Student: The target is a GLPGLI family protein from unclassified Bacteroidota: MNYKRYINITSFTFISIFLFHLNSFSQNALIGKTRFSTSYIFNDGVYISFEQLLLNKPLSFERITNGNKNALNWYDNLFKSQKINFLDDFGVQQSINTKQIWGYCRSNALYVNYNDDFFRIPYIGKISHFVGTQTVRSDFGYDPYYGYNSGMLPSYETSHVVQNIIDFESGKIYPFTLETVQAFISKDAELFNEFNLLKKNKKKQMLFLYIRRYNERNPLYLPK

The starting nanobody is: QVQLVESGGGLVQAGGSLRLSCAASGNIGDYYVVGWYRQTPGSQRELVATIVGRPDDYAGNTNYVDSVKGRFTISGDNAKNTVYLQMSSLKPEDTAVYYCNLINFDYTSGGSYNYWGQGTQVTVSS

Structure prediction before any mutation:
């Protein structure tokens, strides 16, 4: 455990009292939690919010009332639908826009909502990583031969594979770039100082290594 | 080194079906993304569909561009290191060279690797 988290400013008299209280609070903060590892199991269901994920308390699939659950494509149809319909804790029918959920877990695989689609998160830590797709549409109808709004130049879509990171404190998604990774690892001063000694091309090559080292030095704790 | 071999292309009439295969040889690792792309002469490659390869669950994580939704289905067979694109209700505008792309992520080394196949021609006649 990094001692800097629990020791701020000191005199010998106040340090003794303060360190006792910090140790007690640190132990209490970890009660009922375990260090995340690849053996950790997220419960199956829909995580409407990121807080539900951090508590490992999803909306169970048993409470979902969409369609026929015996159909082989039920999960795919569910997450491609506009709404998820479910029974709340009191048995009352509720509905939420599918675009508003954070993600879901099924068969020991965690998925996150990104650009209105769901993508598996194969690498989980305080900085998590996944690959998604991003579709870019061009709706510019200008054609130098036929003019603006001619109807002769159709809109088109281009799609590409993108790498992303997840801040596992907030559940927010950022692009996997030098800038975003550097901002996150800067919270670990020793690691950040080491990273800053690298030349720019080497930094880009080693982004993932520094994510892994950050997660090893700054472990994620989740409910037992 | 990973090598990708596409197959299953050819000539088909409008409304017909084809199944493309992308067989990967070599060590593709535990986590990968496979994409099908298509390209017509004079255009950039367009992503058609993607699938995440690990672990194999029923639904997989599949995504499609709007122009093929409901007509194309991407699927995988992890035991054979093969990804499929089932194309149905084919239209002349689906005529293109179809390419398989695999991005392998090595979380130990922190590197990603990007592999392309040679492509397979799909021609849809009116």
């Amino acid at each position: 455990m990094n001692y800097k988290r629990y020791i701020n400013i000191t005199s010998f008299t106040f340090i003794s009292i303060f360190l006792f209280h910090l140790n007690s609070f640190s132990q209490n903060a970890l009660i009922g939690k375990t260090r995340f590892s690849t053996s950790y199991i997220f419960n199956d269901g829909v995580y409407i919010s990121f807080e539900q994920l951090l508590l490992n308390k999803p909306l169970s699939f048993e409470r979902i009332t969409n369609g026929n659950k015996n159909a082989l494509n039920w999960y795919d149809n569910l997450f491609k639908s506009q709404k998820i319909n479910f029974l709340d804790d009191f048995g009352v029918q509720q509905s939420i826009n599918t675009k508003q959920i954070w993600g879901y877990c099924r068969s020991n695989a965690l998925y996150v909502n990104y650009n209105d689609d769901f993508f598996r998160i194969p690498y989980i830590g305080k900085i998590s990583h996944f690959v998604g797709t991003q579709t870019v549409r061009s709706d510019f109808g200008y054609d130098p031969y036929y003019g603006y709004n001619s109807g002769m130049l159709p809109s088109y879509e281009t799609s590409h594979v993108v790498q992303n990171i997840i801040d596992f404190e907030s559940g927010k998604i950022y692009p996997f770039t030098l800038e975003t990774v550097q901002a996150f690892i800067s919270k670990d001063a020793e690691l950040f100082n080491e990273f800053n000694l690298l030349k720019k091309n080497k930094k880009k090559q080693m982004l993932f290594l520094y994510i892994r080292r950050y997660n090893e030095r700054n472990p994620l704790y989740l409910p037992k | 080194q990973v090598q990708l071999v596409e197959s299953g292309g050819g000539l088909v009439q409008a409304g017909g079906s084809l199944r493309l295969s992308c067989a990967a040889s070599g060590n593709i690792g535990d986590y990968y993304v496979v994409g099908w792309y298509r390209q017509t002469p004079g255009s950039q490659r367009e992503l058609v569909a993607t699938i995440v390869g690990r672990p194999d669950d029923y639904a997989g994580n599949t995504n499609y561009v709007d122009s093929v939704k409901g007509r194309f289905t991407i699927s995988g067979d992890n035991a054979k290191n093969t990804v499929y694109l089932q194309m149905s209700s084919l239209k002349p505008e689906d005529t293109a060279v179809y390419y398989c792309n695999l991005i392998n992520f090595d979380y130990t080394s922190g590197g990603s690797y990007n592999y392309w196949g040679q492509g397979t021609q799909v021609t849809v006649s009116s």

Tutor: All structures and binding outcomes here are computed predictions, not laboratory measurements.

Student: Numbering each chain sequentially, does the binder change Y31L make binding tighter, looser or the same?

Tutor: Far looser, as predicted. In CDR1, Y31 rests against the target's R120 and P122. With leucine, no reliable binding arrangement emerges, suggesting that the aromatic side chain matters. The starting design remains our reference, the best so far.

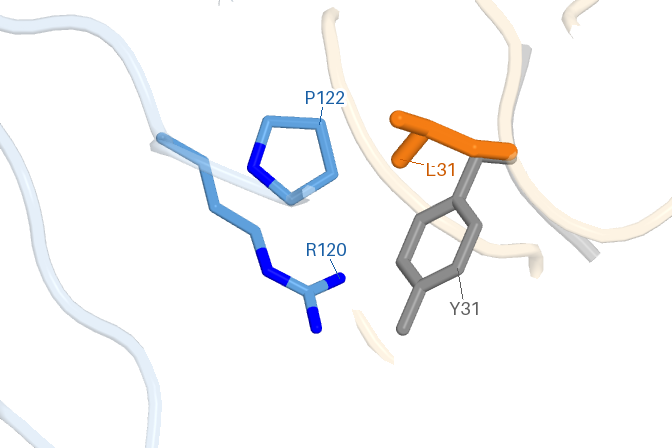
Y31L, overlaid on the earlier pose, with the old side chain gray, the new orange, and target R120 and P122 blue. Each close-up shows one of several predicted models, with close polar atoms joined by dashes; a bond that most other predictions lack is treated as absent in the text.

Student: Would I103Q, Y107E and G111S together impair recognition?

Tutor: No, predicted recognition improves, making this the reference. In CDR3, E107 keeps tyrosine's contacts with target Y123 and F208, gives up P122 and H129, and makes a backbone hydrogen bond to R212, while binder T108 loses its own. Q103 and S111 only graze the target. The pose shifts, and binder Y31 now packs against Y123 and F208 and hydrogen-bonds to H129. That may explain the gain, but no single change can be credited.

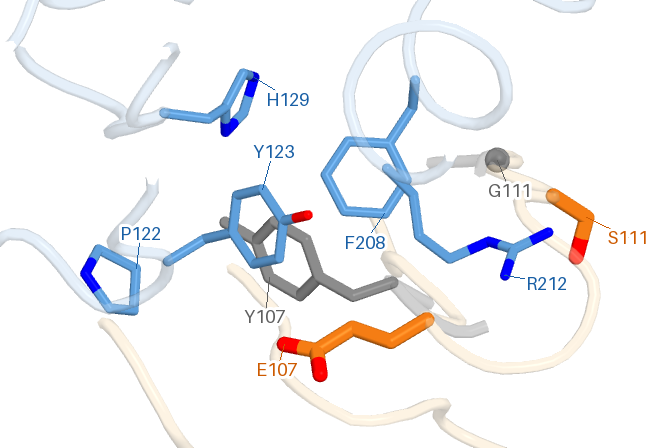
Y107E and G111S, with target P122, Y123, H129, F208 and R212.

Student: Are D57R, D106R and E107D together positive, negative or null for affinity?

Tutor: Strongly negative in the prediction, with no credible pose. In the reference, D57 brushes target R120, and E107 engages Y123, F208 and R212. New arginines might be repelled by the target's own, and aspartate might be too short, but these effects cannot be separated.

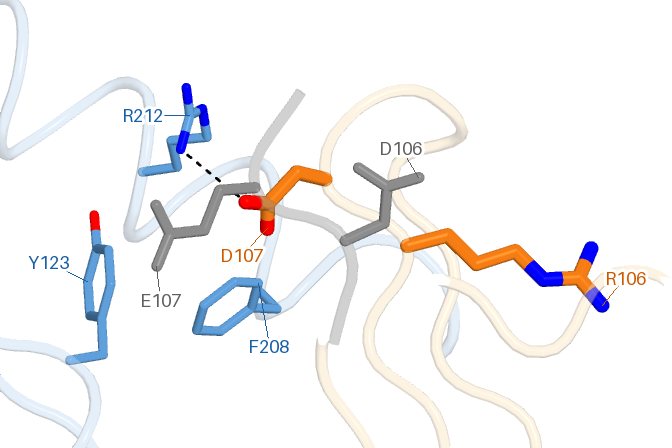
E107D and D106R, with target Y123, F208 and R212.

Student: How does D106L alter the interaction?

Tutor: The modelled interaction is diminished. Either residue only skims target F208, but the binder shifts. Its G60 gains a backbone hydrogen bond to target Y111, while its CDR3 loses packing against Y123 and backbone bonds to R212 and L209. Aspartate may help position the loop.

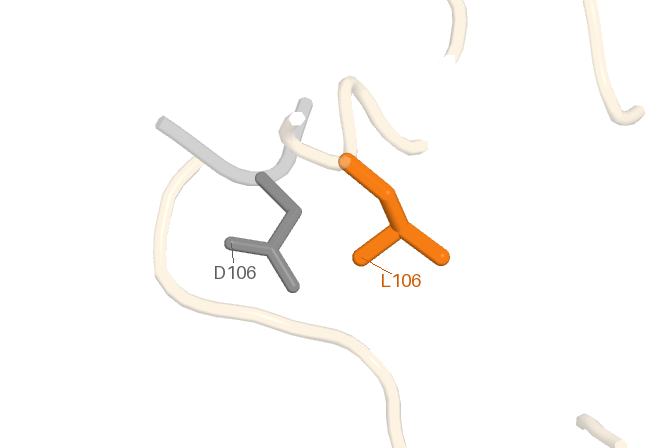
D106L, with no target residue near enough to draw.

Student: Does Y31F weaken or strengthen the grip?

Tutor: It greatly weakens the predicted grip, leaving no dependable pose. Phenylalanine keeps the ring that lies against target P122, Y123 and F208 but lacks the hydroxyl, so the hydrogen bond to H129 appears important.

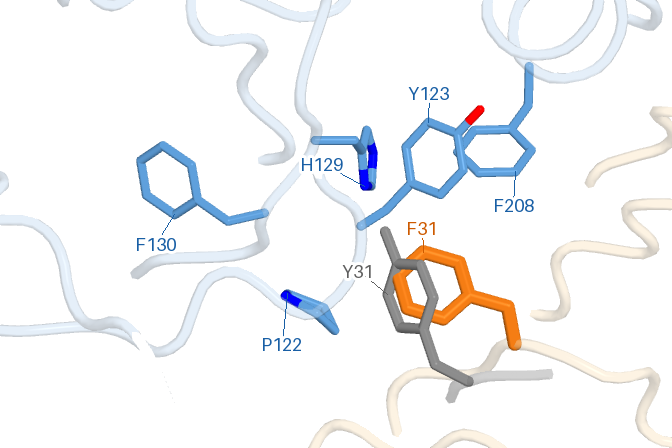
Y31F, with target P122, Y123, H129 and F208.

Student: What is the verdict on Y31V, Y58E and Q103N: tighter, looser or the same?

Tutor: Much looser, by prediction, and the binder cannot be placed reliably. Its Y58 has no steady target contact and Q103 very little, so losing Y31 is the likeliest cause, though this step does not isolate it.

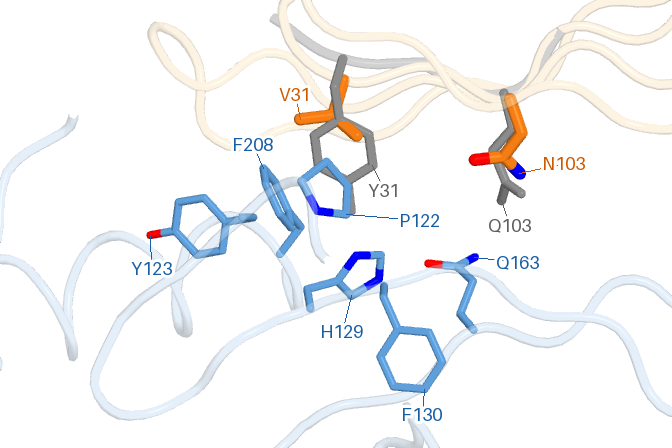
Y31V and Q103N, overlaid on the earlier pose, with target Y123, H129, Q163 and F208.

Student: Would R54D, E107W and G110M impair recognition?

Tutor: Yes, predicted recognition suffers badly. D54 replaces a like-charge pairing with a salt bridge to target R120, and M110 packs against H129, F176 and F208. But W107 hardly meets F208, the backbone bonds to R212 and L209 go, and in the shifted pose binder Y31 loses Y123, H129 and F208. The new contacts apparently cannot repay those losses.

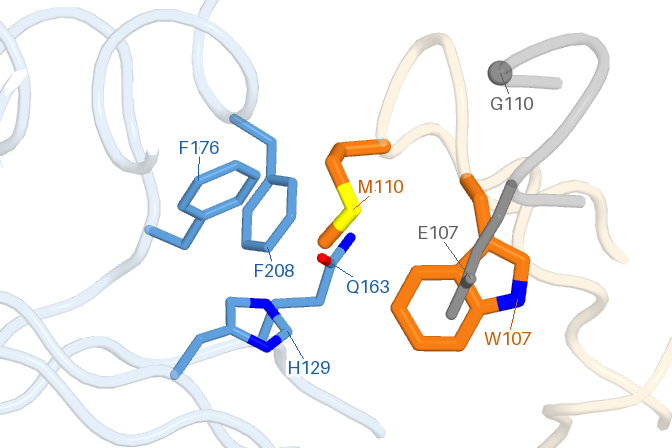
G110M and E107W, with the old binder overlaid on the new pose, beside target H129, Q163, F176 and F208.

Student: Rate Y31D for affinity: positive, negative or null?

Tutor: Sharply negative, as computed, with no convincing pose. Short, charged aspartate is probably a poor substitute for a ring against target P122, Y123 and F208.

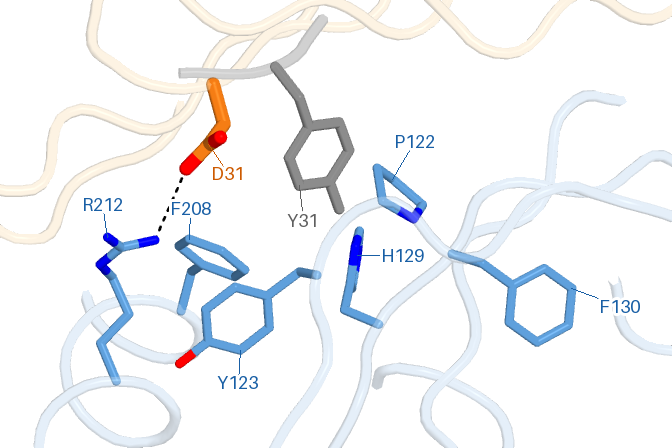
Y31D, with target P122, Y123, H129, F208 and R212.

Student: How do V52I, A59L and S109N alter the interaction?

Tutor: The predicted interaction is diminished. Position 52 trades packing against target P122 for a glancing contact with V131, position 59 loses its light touch on Y111, and 109 still only brushes L209. Lost CDR2 contact may be responsible.

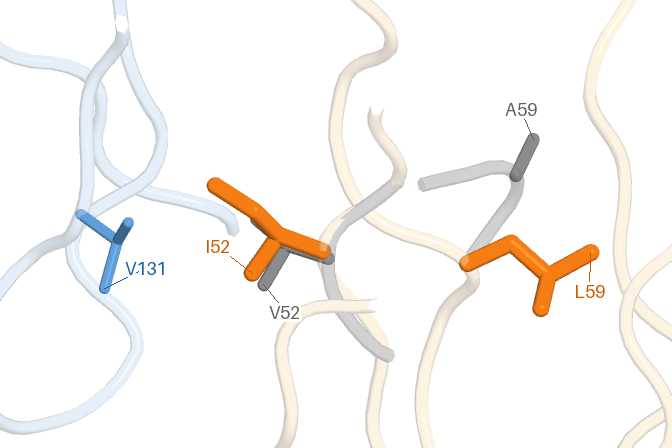
A59L and V52I, with the old binder overlaid on the new pose, beside target V131.

Student: Do Y31L, D106S and N114K weaken or strengthen the grip?

Tutor: They weaken the modelled grip severely, and no trustworthy pose remains. Binder D106 and N114 have little or no target contact, so losing the tyrosine could be enough to explain it.

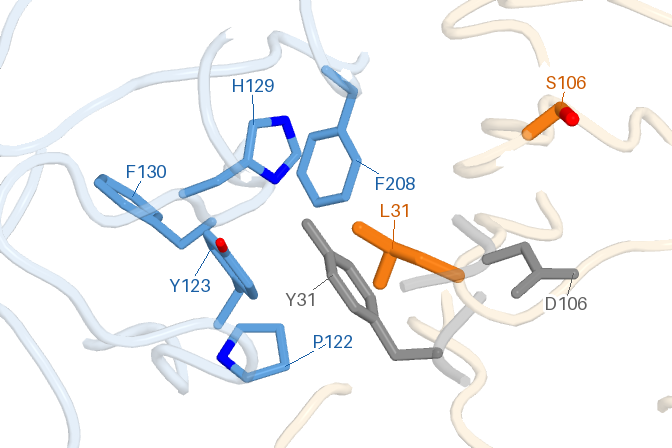
Y31L and D106S, with target P122, Y123, H129 and F208.

Student: And Y31L alone on this reference: tighter, looser or the same?

Tutor: Far looser in the prediction, again without a reliable pose. Leucine is hydrophobic, but offers neither a flat ring nor a hydroxyl for target H129.

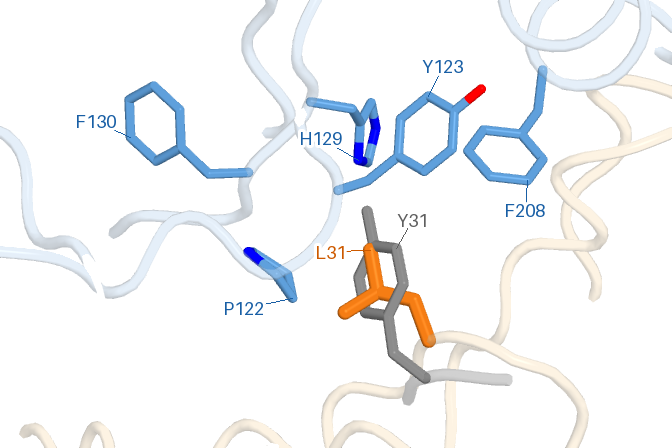
Y31L, overlaid on the earlier pose, with target P122, Y123, H129 and F208.

Student: Would V52M impair recognition?

Tutor: No, computed recognition improves, and this becomes the reference. Both residues pack against target P122, so the contacts do not explain the gain. Longer, flexible methionine may simply fit better than branched valine.

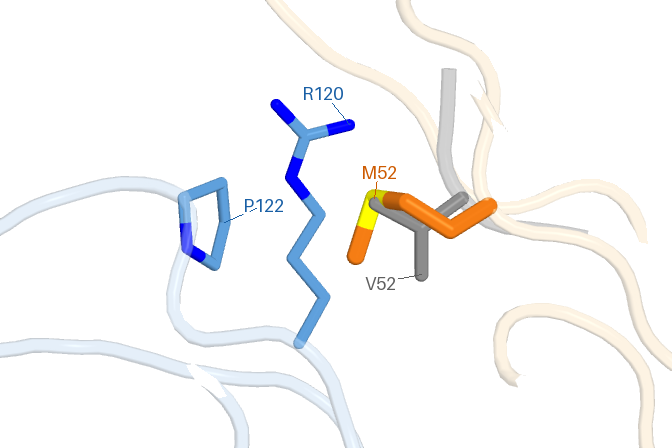
V52M, with target R120 and P122.

Student: Is S111M positive, negative or null for affinity?

Tutor: Null, most likely: the prediction is about the same, so the reference keeps serine. A faint contact with target F208 gives way to packing against Q205, with no evident benefit.

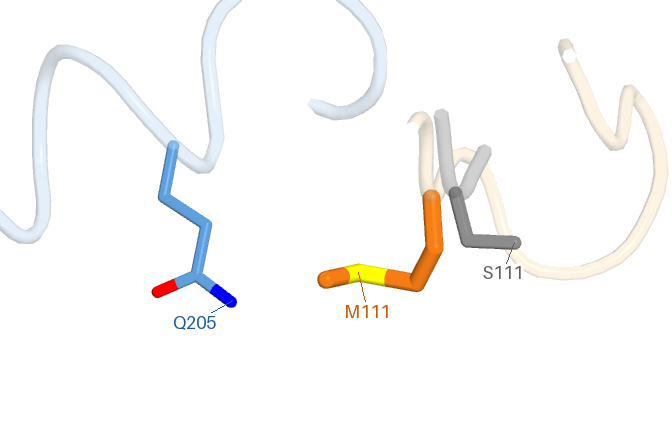
S111M, with target Q205.

Student: How does E107V alter the interaction?

Tutor: The modelled interaction is enhanced, and the change joins the reference. By this step, E107 packs only against target Y123, as does valine. The contacts leave the cause open, but a small nonpolar side chain may suit that aromatic neighbour better than a charged one.

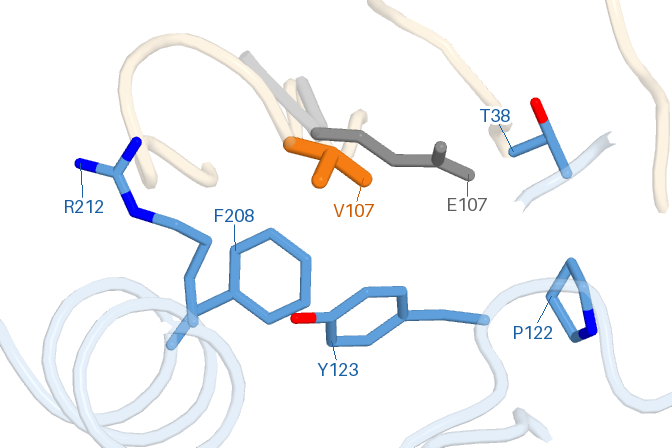
E107V, with target P122, Y123, F208 and R212.

Student: Do Y31Q, V33I and S111E weaken or strengthen the grip?

Tutor: They greatly weaken the expected grip, with no credible placement. Glutamine can hydrogen-bond but lacks tyrosine's ring. Isoleucine might also crowd target V131, where binder V33 packs, and the effect of E111 cannot be separated.

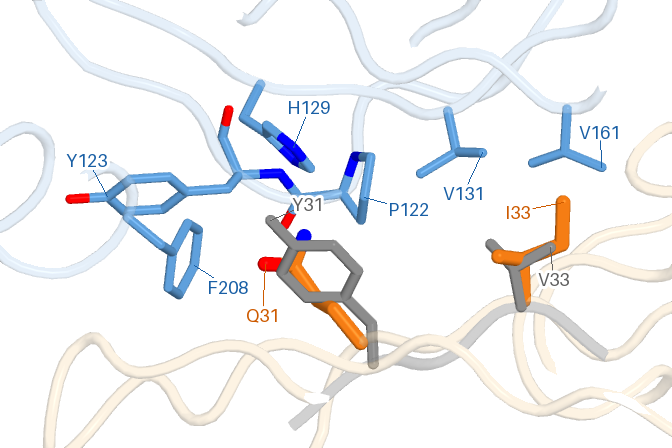
Y31Q and V33I, overlaid on the earlier pose, with target Y123, H129, V131 and F208.

Student: With M52 and V107 in place, is Y31L tighter, looser or the same?

Tutor: Still far looser by prediction, with no dependable pose. Those gains apparently cannot replace tyrosine's packing against target P122, Y123, H129 and F208, or its bond to H129.

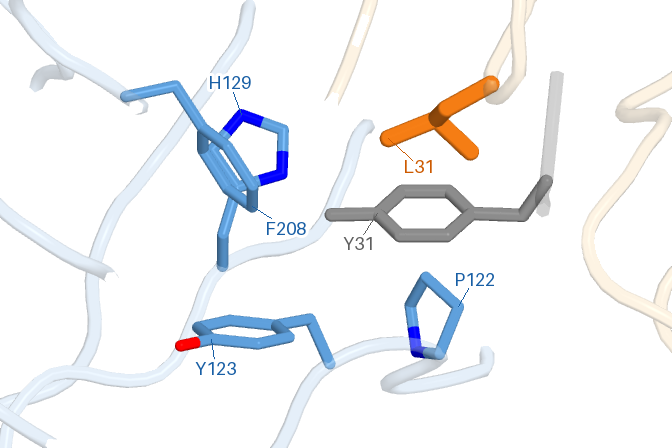
Y31L, with target P122, Y123, H129 and F208.

Student: Would S112I impair recognition?

Tutor: Yes, predicted recognition falls steeply. S112 in CDR3 sits against target F208, whereas isoleucine meets Q163 and the pose shifts. Binder M52 and Q103 gain packing against F119 and V161 respectively, but Y31 loses Y123 and F208, and framework L47 loses H160. The added bulk probably pushes the binder out of position.

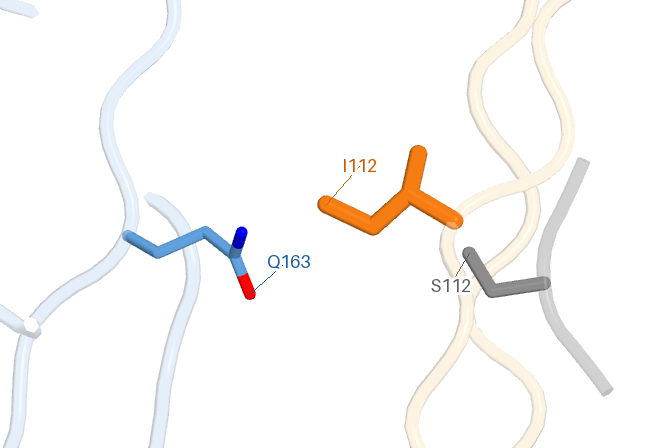
S112I, with the old binder overlaid on the new pose, beside target Q163.

Student: Which design is best overall?

Tutor: The one carrying V52M, I103Q, Y107V and G111S, predicted to bind far better than the start, with a confidently modelled interface: QVQLVESGGGLVQAGGSLRLSCAASGNIGDYYVVGWYRQTPGSQRELVATIMGRPDDYAGNTNYVDSVKGRFTISGDNAKNTVYLQMSSLKPEDTAVYYCNLQNFDVTSGSSYNYWGQGTQVTVSS

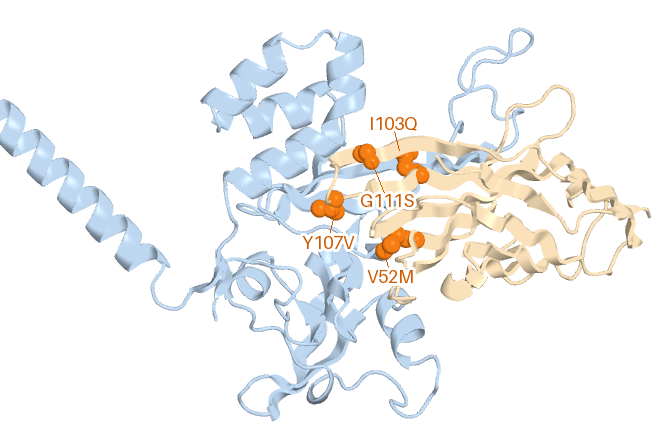
The final complex, with the target pale blue, the binder pale orange, and side chains differing from the start as orange spheres.

Student: What does this target want from a binder?

Tutor: Above all, the predictions favor tyrosine at binder position 31, its ring against target P122, Y123 and F208, with a hydrogen bond to H129. They favor methionine over valine at 52, which finally lies against target R120, valine over glutamate at 107 beside Y123, and small serine over isoleucine at 112 beside F208.

The final model also has hydrophobic binder V33 and F105 against target V131, L47 against H160, a salt bridge from D57 to target R120, and hydrogen bonds from framework N61 and N63, though none is tested alone. The binder backbone at T108 and G110 bonds to target R212 and L209.

The predictions argue against replacing Y31, even with phenylalanine, and against CDR3 changes such as D106L or S112I, which gain new contacts but give up existing ones around target Y123 and the helix bearing F208.